Interviewer: A phenylalanine on a helix near the target's C-terminus lies beside leucine and isoleucine side chains, forming a greasy patch. The target is a BLUF domain-containing protein from Anaerolineales: MLSIVYASSAVRLFTRSELVDLLEVSHTANNTHGITGMLLYRGGNFIQVIEGENEEVLQLYENIKADPRHKDVTLLTQDPITTRQFPDWSMGFRNLDKMTEEELAGYSDFLDNDFSPAFFKDKPTRAYILLLSFKDSMTD

The starting minibinder is: SPPVELTDEQVEALEPIAEPILAILEAKQKEGEENGEPPRLTPKEMMILQLLRQARKDKEAAREILELAVHIMSQ

Predicted starting complex, target first:
Amino acid sequence: MLSIVYASSAVRLFTRSELVDLLEVSHTANNTHGITGMLLYRGGNFIQVIEGENEEVLQLYENIKADPRHKDVTLLTQDPITTRQFPDWSMGFRNLDKMTEEELAGYSDFLDNDFSPAFFKDKPTRAYILLLSFKDSMTD
Amino acid sequence: SPPVELTDEQVEALEPIAEPILAILEAKQKEGEENGEPPRLTPKEMMILQLLRQARKDKEAAREILELAVHIMSQ
Repeated sequence: MLSIVYASSAVRLFTRSELVDLLEVSHTANNTHGITGMLLYRGGNFIQVIEGENEEVLQLYENIKADPRHKDVTLLTQDPITTRQFPDWSMGFRNLDKMTEEELAGYSDFLDNDFSPAFFKDKPTRAYILLLSFKDSMTD
Repeated sequence: SPPVELTDEQVEALEPIAEPILAILEAKQKEGEENGEPPRLTPKEMMILQLLRQARKDKEAAREILELAVHIMSQ
């Protein structure tokens, strides 16, 4: 299997409704192709990990690069994997403080995690470090 | 590209240059926020900023985090 992590800039700030729509479309497509991962959005920046069979992940990444809703798509890591790190597809909205606390589709225990000394006893993956760093960056 | 691996000497050599880089990126980010504009950092700069902040906070993980930052800078 392959893991890809990329970051990008939204061409315009997303509303909550636009993020929910993106989540719904992405979830349906990813289930059909056996792709798992996580998408985080914060203040006009995206980070995403996608995991699955090599050809499916590579094709999805080509489609992502062509999506007009973002720009400056930057490959951060591409790693062979044997075990999925984000086996349940989900999206997190770190900087949605102006929205009411509403249940988001695809909530993940990852969103509750922090960097801690115990976390680094085992060597964490590059994907996990990137997403956790993005999630914990910049105070609300 | 294969993951970057750093020796202990390379990690020690990065510490004095990581702080000036962090200061530049933080100033660039703060300038955008004060003007009420969208972030001025590129996705690459944003990730480097976040990784350098984390490496400063979590010395036990600093090697893995700095290796990742160097990997991204070399892309």

How do the two meet?

Designer: Mainly through the binder's second and third helices, with its M47 against that phenylalanine, F134. All structures and binding changes here are computed by a model, not measured. Each candidate is built on the reference, the best design so far, and its changes are kept only if it does better.

Interviewer: Does I72M disrupt association with the target?

Designer: Yes, predicted association is far weaker. The binder's I72 rests against target L76, whereas methionine only grazes L76 and L130. Binder H71 also loses its hydrogen bond to the L76 backbone. Compact, branched isoleucine probably steadies this edge better.

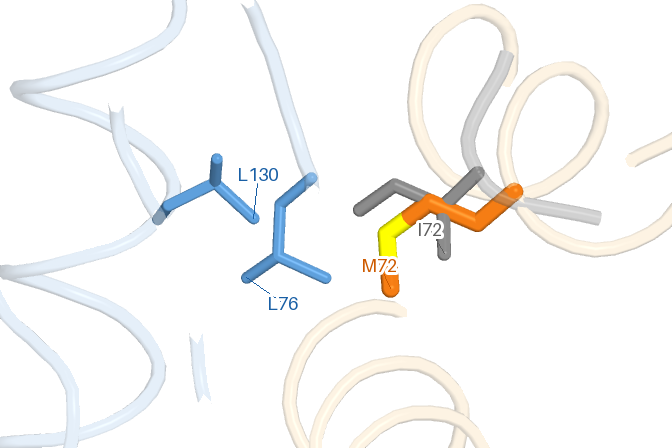
I72M near target L76 and L130, with the old side chain gray, the new one orange and target residues blue. Dashes in these pictures mark polar contacts in a single prediction; some don't hold up in repeat predictions, and the text doesn't count them.

Interviewer: Would you expect M47D to help the binder engage?

Designer: No, it should hinder engagement severely. Methionine nestles among target I47, L76, L130 and F134, and with aspartate the model finds no reliable placement. Burying a charge in that greasy patch is probably too costly.

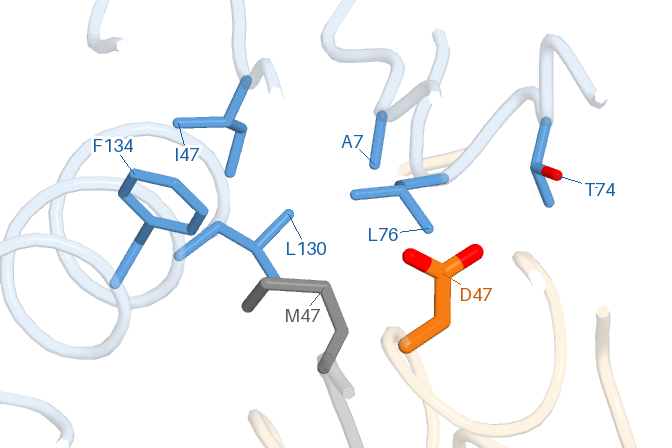
M47D laid onto the earlier design's pose, among target I47, L76, L130 and F134.

Interviewer: Claim: the M46L candidate and the reference bind about equally. True or false?

Designer: False; it is predicted to bind worse. Leucine sits against target N45, which methionine only brushes. But binder M47 loses target I47 and F134, and binder H71 loses its backbone hydrogen bond, so the local gain seems to unsettle the wider fit.

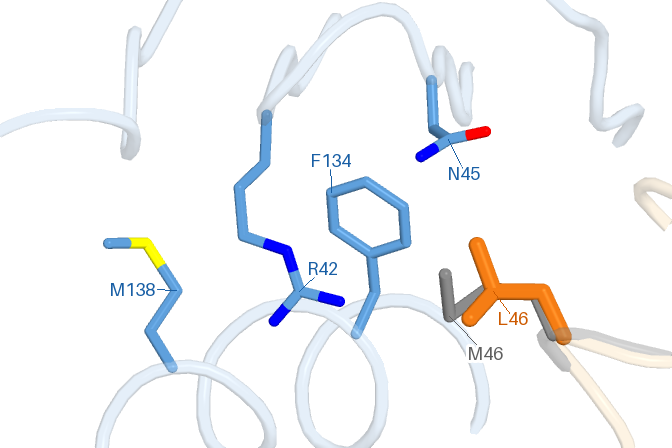
M46L with target R42, N45, F134 and M138.

Interviewer: Could D58M with H71S boost binding?

Designer: No, predicted binding falls sharply. In the reference, D58 lies against target F120, while H71 touches target R126 and hydrogen-bonds to the L76 backbone. The candidate has no dependable pose, and neither change can be blamed alone.

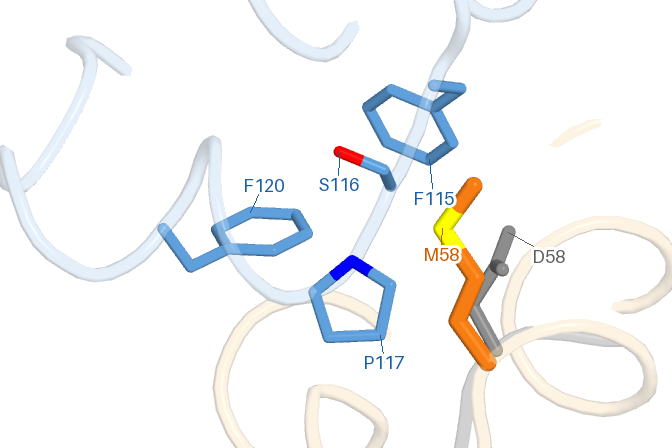
D58M with target F115, S116, P117 and F120.

Interviewer: Does E60V leave binding intact?

Designer: Yes, modelled binding is essentially untouched. Valine settles against target P117, which glutamate hardly reaches, but this peripheral contact apparently adds little. E60 stays.

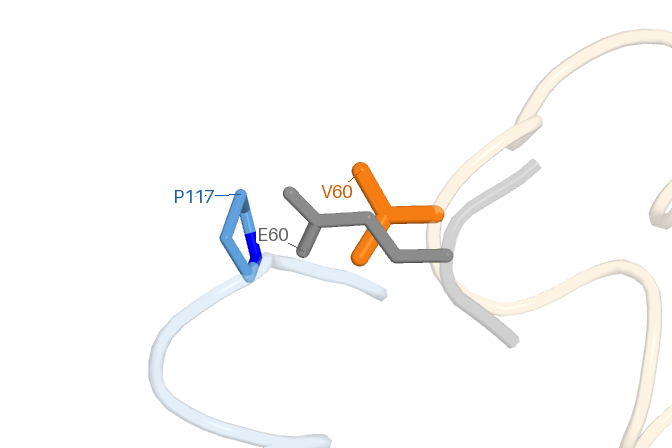
E60V beside target P117.

Interviewer: Is the interaction likely to be reinforced by M46F?

Designer: Yes, the prediction is a stronger interaction, and this becomes the reference. Where methionine skims target N45, phenylalanine presses against both N45 and F134. Binder Q54 also gains a hydrogen bond to target D136. Since leucine fares poorly here, the benefit probably comes from the ring's reach and shape more than from greasiness alone.

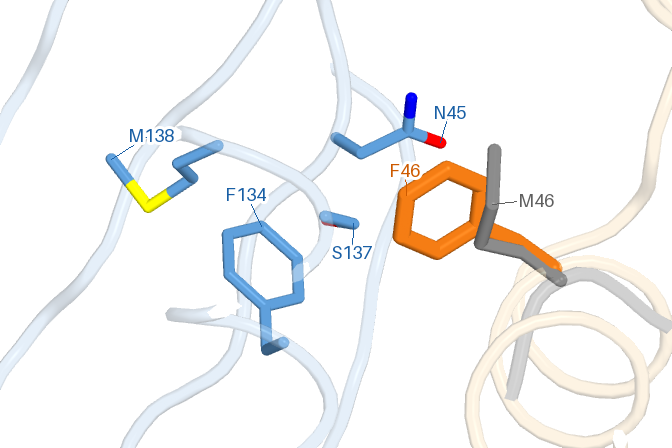
M46F with target N45, F134, S137 and M138.

Interviewer: Does L41Y disrupt association?

Designer: Yes, computed association weakens. This binder loop leucine has no consistent target contact, and tyrosine only grazes target S9. The contacts don't explain the decline.

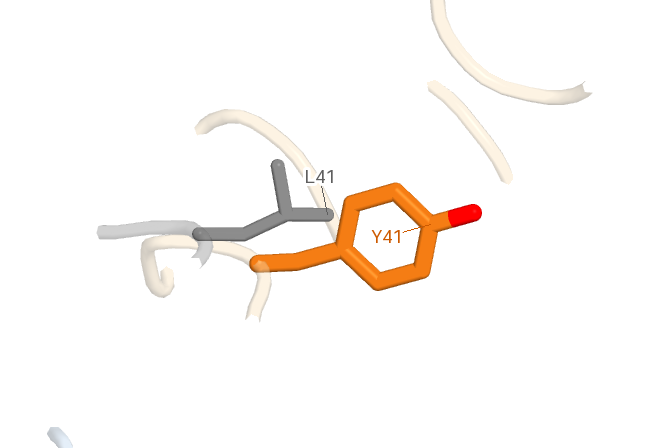
L41Y, with no target residue close enough to be drawn.

Interviewer: Would you expect L51N with E64Q to help engagement?

Designer: No, they should hinder it. Binder position 51 trades packing against target L130 for a hydrogen bond to S133, and position 64 moves from target K123 to I129. Binder Q50 gains a bond to the S133 backbone but leaves S137. The new bonds may not repay the lost nonpolar contact, though the two changes can't be separated.

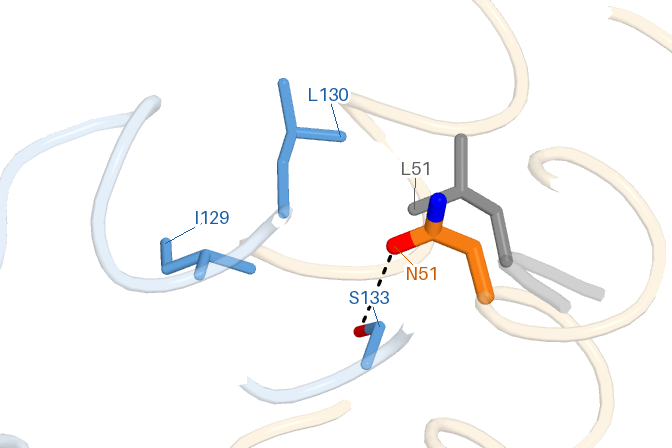
L51N with target I129, L130 and S133.

Interviewer: Claim: Q50A with L68A binds about as well as the reference. True or false?

Designer: False; predicted binding is worse. Position 50 keeps target S133 but loses S137. L68 spans target R126, I129 and L130, whereas alanine scarcely reaches I129. Binder L51 and Q54 pick up S133, but Q54's bond to D136 goes. Either shortened side chain could leave a costly gap.

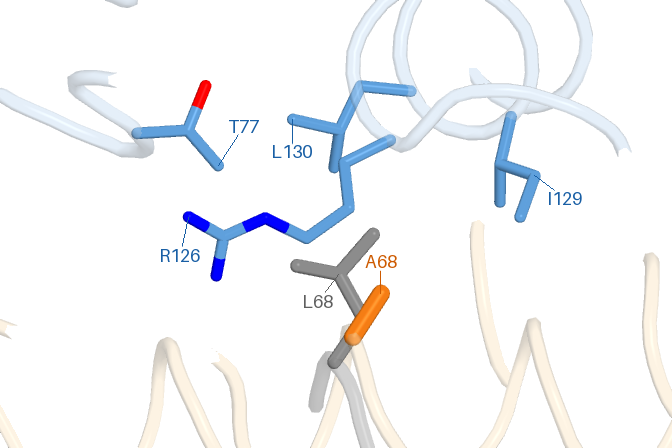
L68A with target T77, R126, I129 and L130.

Interviewer: Could P3V boost binding?

Designer: No, binding likely stays level in the model, so P3 remains. Valine has less contact with target R126 than proline does, and binder Q54 loses its bond to D136. Binder S1 gains hydrogen bonds to target Q78 and R126, perhaps offsetting those losses.

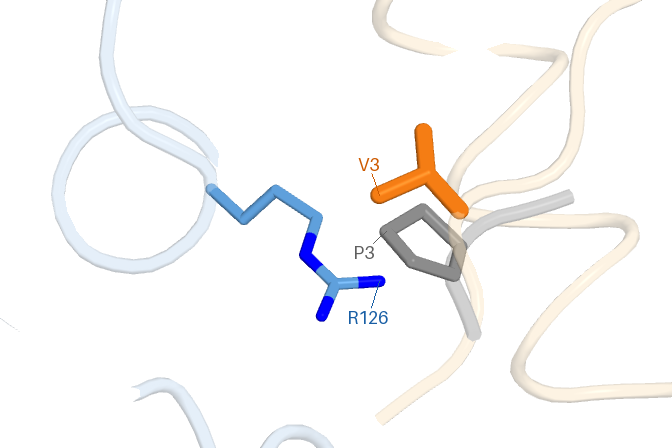
P3V beside target R126.

Interviewer: Does P39T with Q54R leave binding intact?

Designer: Yes, and predicted binding improves, so both changes enter the reference. P39 only brushes target G43 and N45, while threonine fits against S9 and G44, and neighbouring binder P38 gains target L13. Arginine replaces glutamine's hydrogen bond to target D136 with a salt bridge and lays its long chain along L132 and S133. Both look useful, but neither is tested alone.

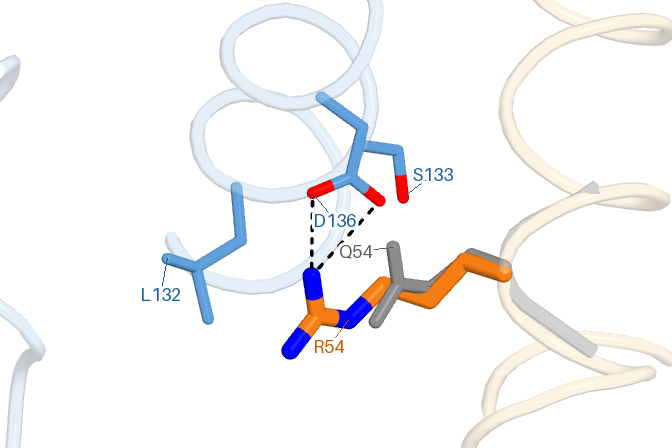
Q54R with target L132, S133 and D136.

Interviewer: Is the interaction likely to be reinforced by Q50I with R54V?

Designer: No, the model suggests it is undermined. Isoleucine keeps target S133 and S137 and adds F134. Valine touches target F115 and S133 but gives up L132 and the D136 salt bridge. Binder M47 and A61 also gain contacts, so more packing is not enough here. The missing charge pair is a plausible cause, though isoleucine may contribute.

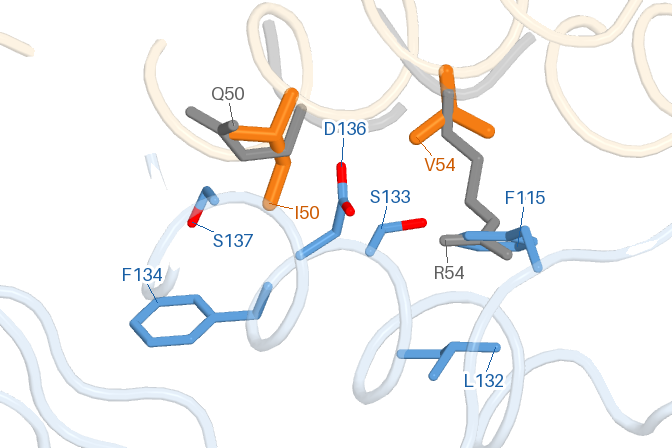
Q50I and R54V with target F115, L132, S133, F134, D136 and S137.

Interviewer: Does P38L with Q50A disrupt association?

Designer: Yes, association is predicted to suffer. Leucine adds target R12 to proline's contact with L13, but binder T39 comes away from S9 and G44. Alanine again loses target S137. The proline may hold the binder's loop in shape, although either change could be responsible.

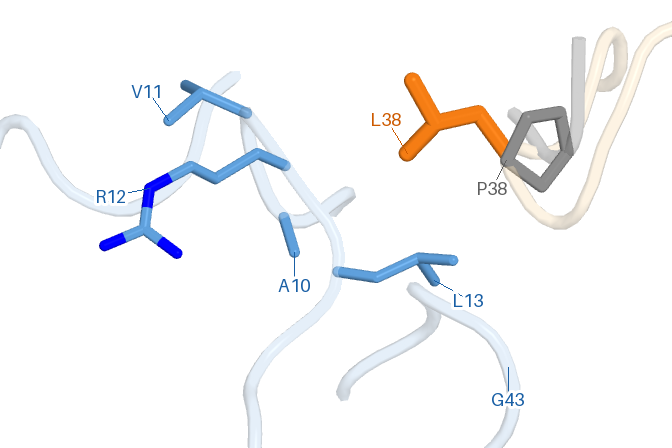
P38L with target A10, V11, R12, L13 and G43.

Interviewer: Would you expect L51A with K57E to help engagement?

Designer: No, they should hinder it greatly. Alanine loses leucine's contact with target L130 and just skims S133. Glutamate loses lysine's salt bridge to target D136 and hardly touches T139. Binder Q50 gains backbone hydrogen bonds, but these apparently can't offset lost packing combined with an acid near an acid.

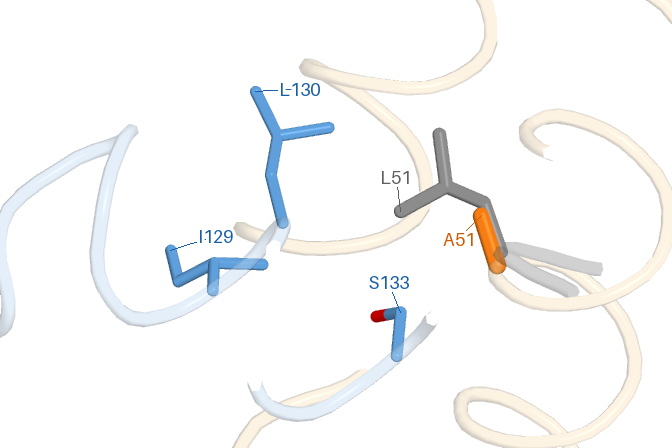
L51A with target I129, L130 and S133.

Interviewer: Claim: the K57P candidate and the reference bind about equally. True or false?

Designer: False; it is expected to bind worse. The salt bridge to target D136 disappears, and proline makes no lasting contact, though binder Q75 gains a bond to the target's L76 backbone. That fits a role for the positive charge, but proline may also distort the end of the binder's second helix.

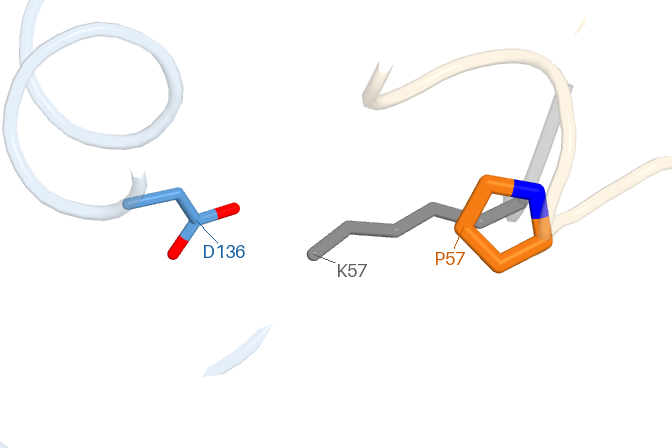
K57P near target D136.

Interviewer: Could E33R boost binding?

Designer: No, it likely reduces binding, by the model's account. E33, on the binder's first helix, forms a salt bridge with target R42. Arginine makes no stable contact, plausibly because like charges repel. Small rearrangements around binder F46 and Q50 don't make up for it.

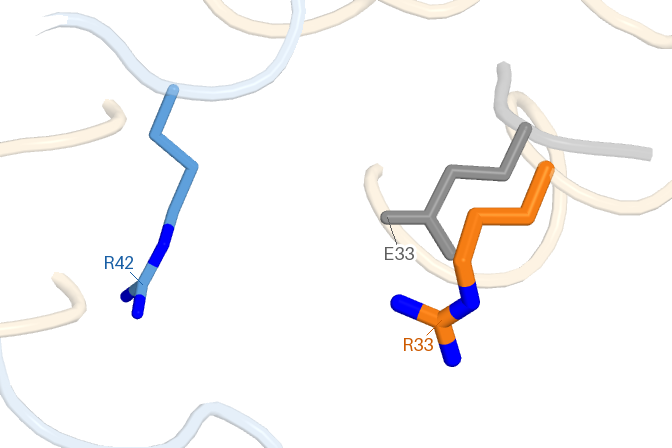
E33R near target R42.

Interviewer: Which design comes out best?

Designer: The one carrying M46F, P39T and Q54R. It is predicted to bind far better than the start, with a confidently modelled interface: SPPVELTDEQVEALEPIAEPILAILEAKQKEGEENGEPTRLTPKEFMILQLLRRARKDKEAAREILELAVHIMSQ

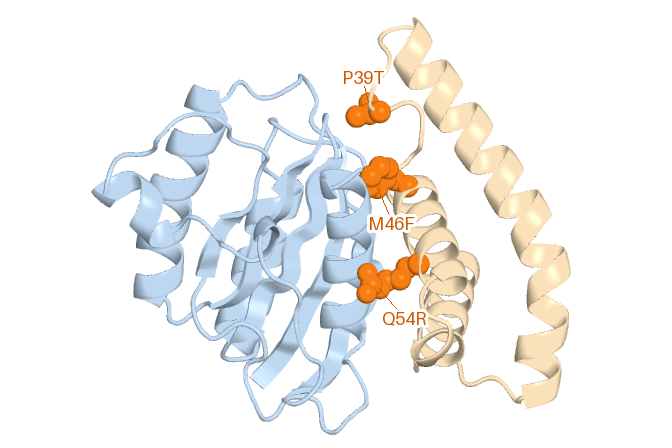
The final complex, with the target pale blue, the binder pale orange and side chains that differ from the start as orange spheres.

Interviewer: What does this target want from a binder?

Designer: The predictions favor a well-fitted nonpolar centre. Binder M47 covers target I47, L130 and F134, aromatic F46 meets N45 and F134, and branched I72 rests on L76. Leucines at binder 51 and 68 cover target L130, though the evidence for them comes from paired changes.

Around that centre, the predictions favor complementary charges, with binder R54 and K57 facing target D136 and binder E33 facing target R42. They also support keeping binder H71 bonded to the target's L76 backbone, Q50 along S133 and S137, and P38 and T39 against L13, S9 and G44, though none of these is tested alone.

They argue against burying a charge at binder 47, shortening the central side chains, removing or reversing the paired charges, and assuming that any added contact helps.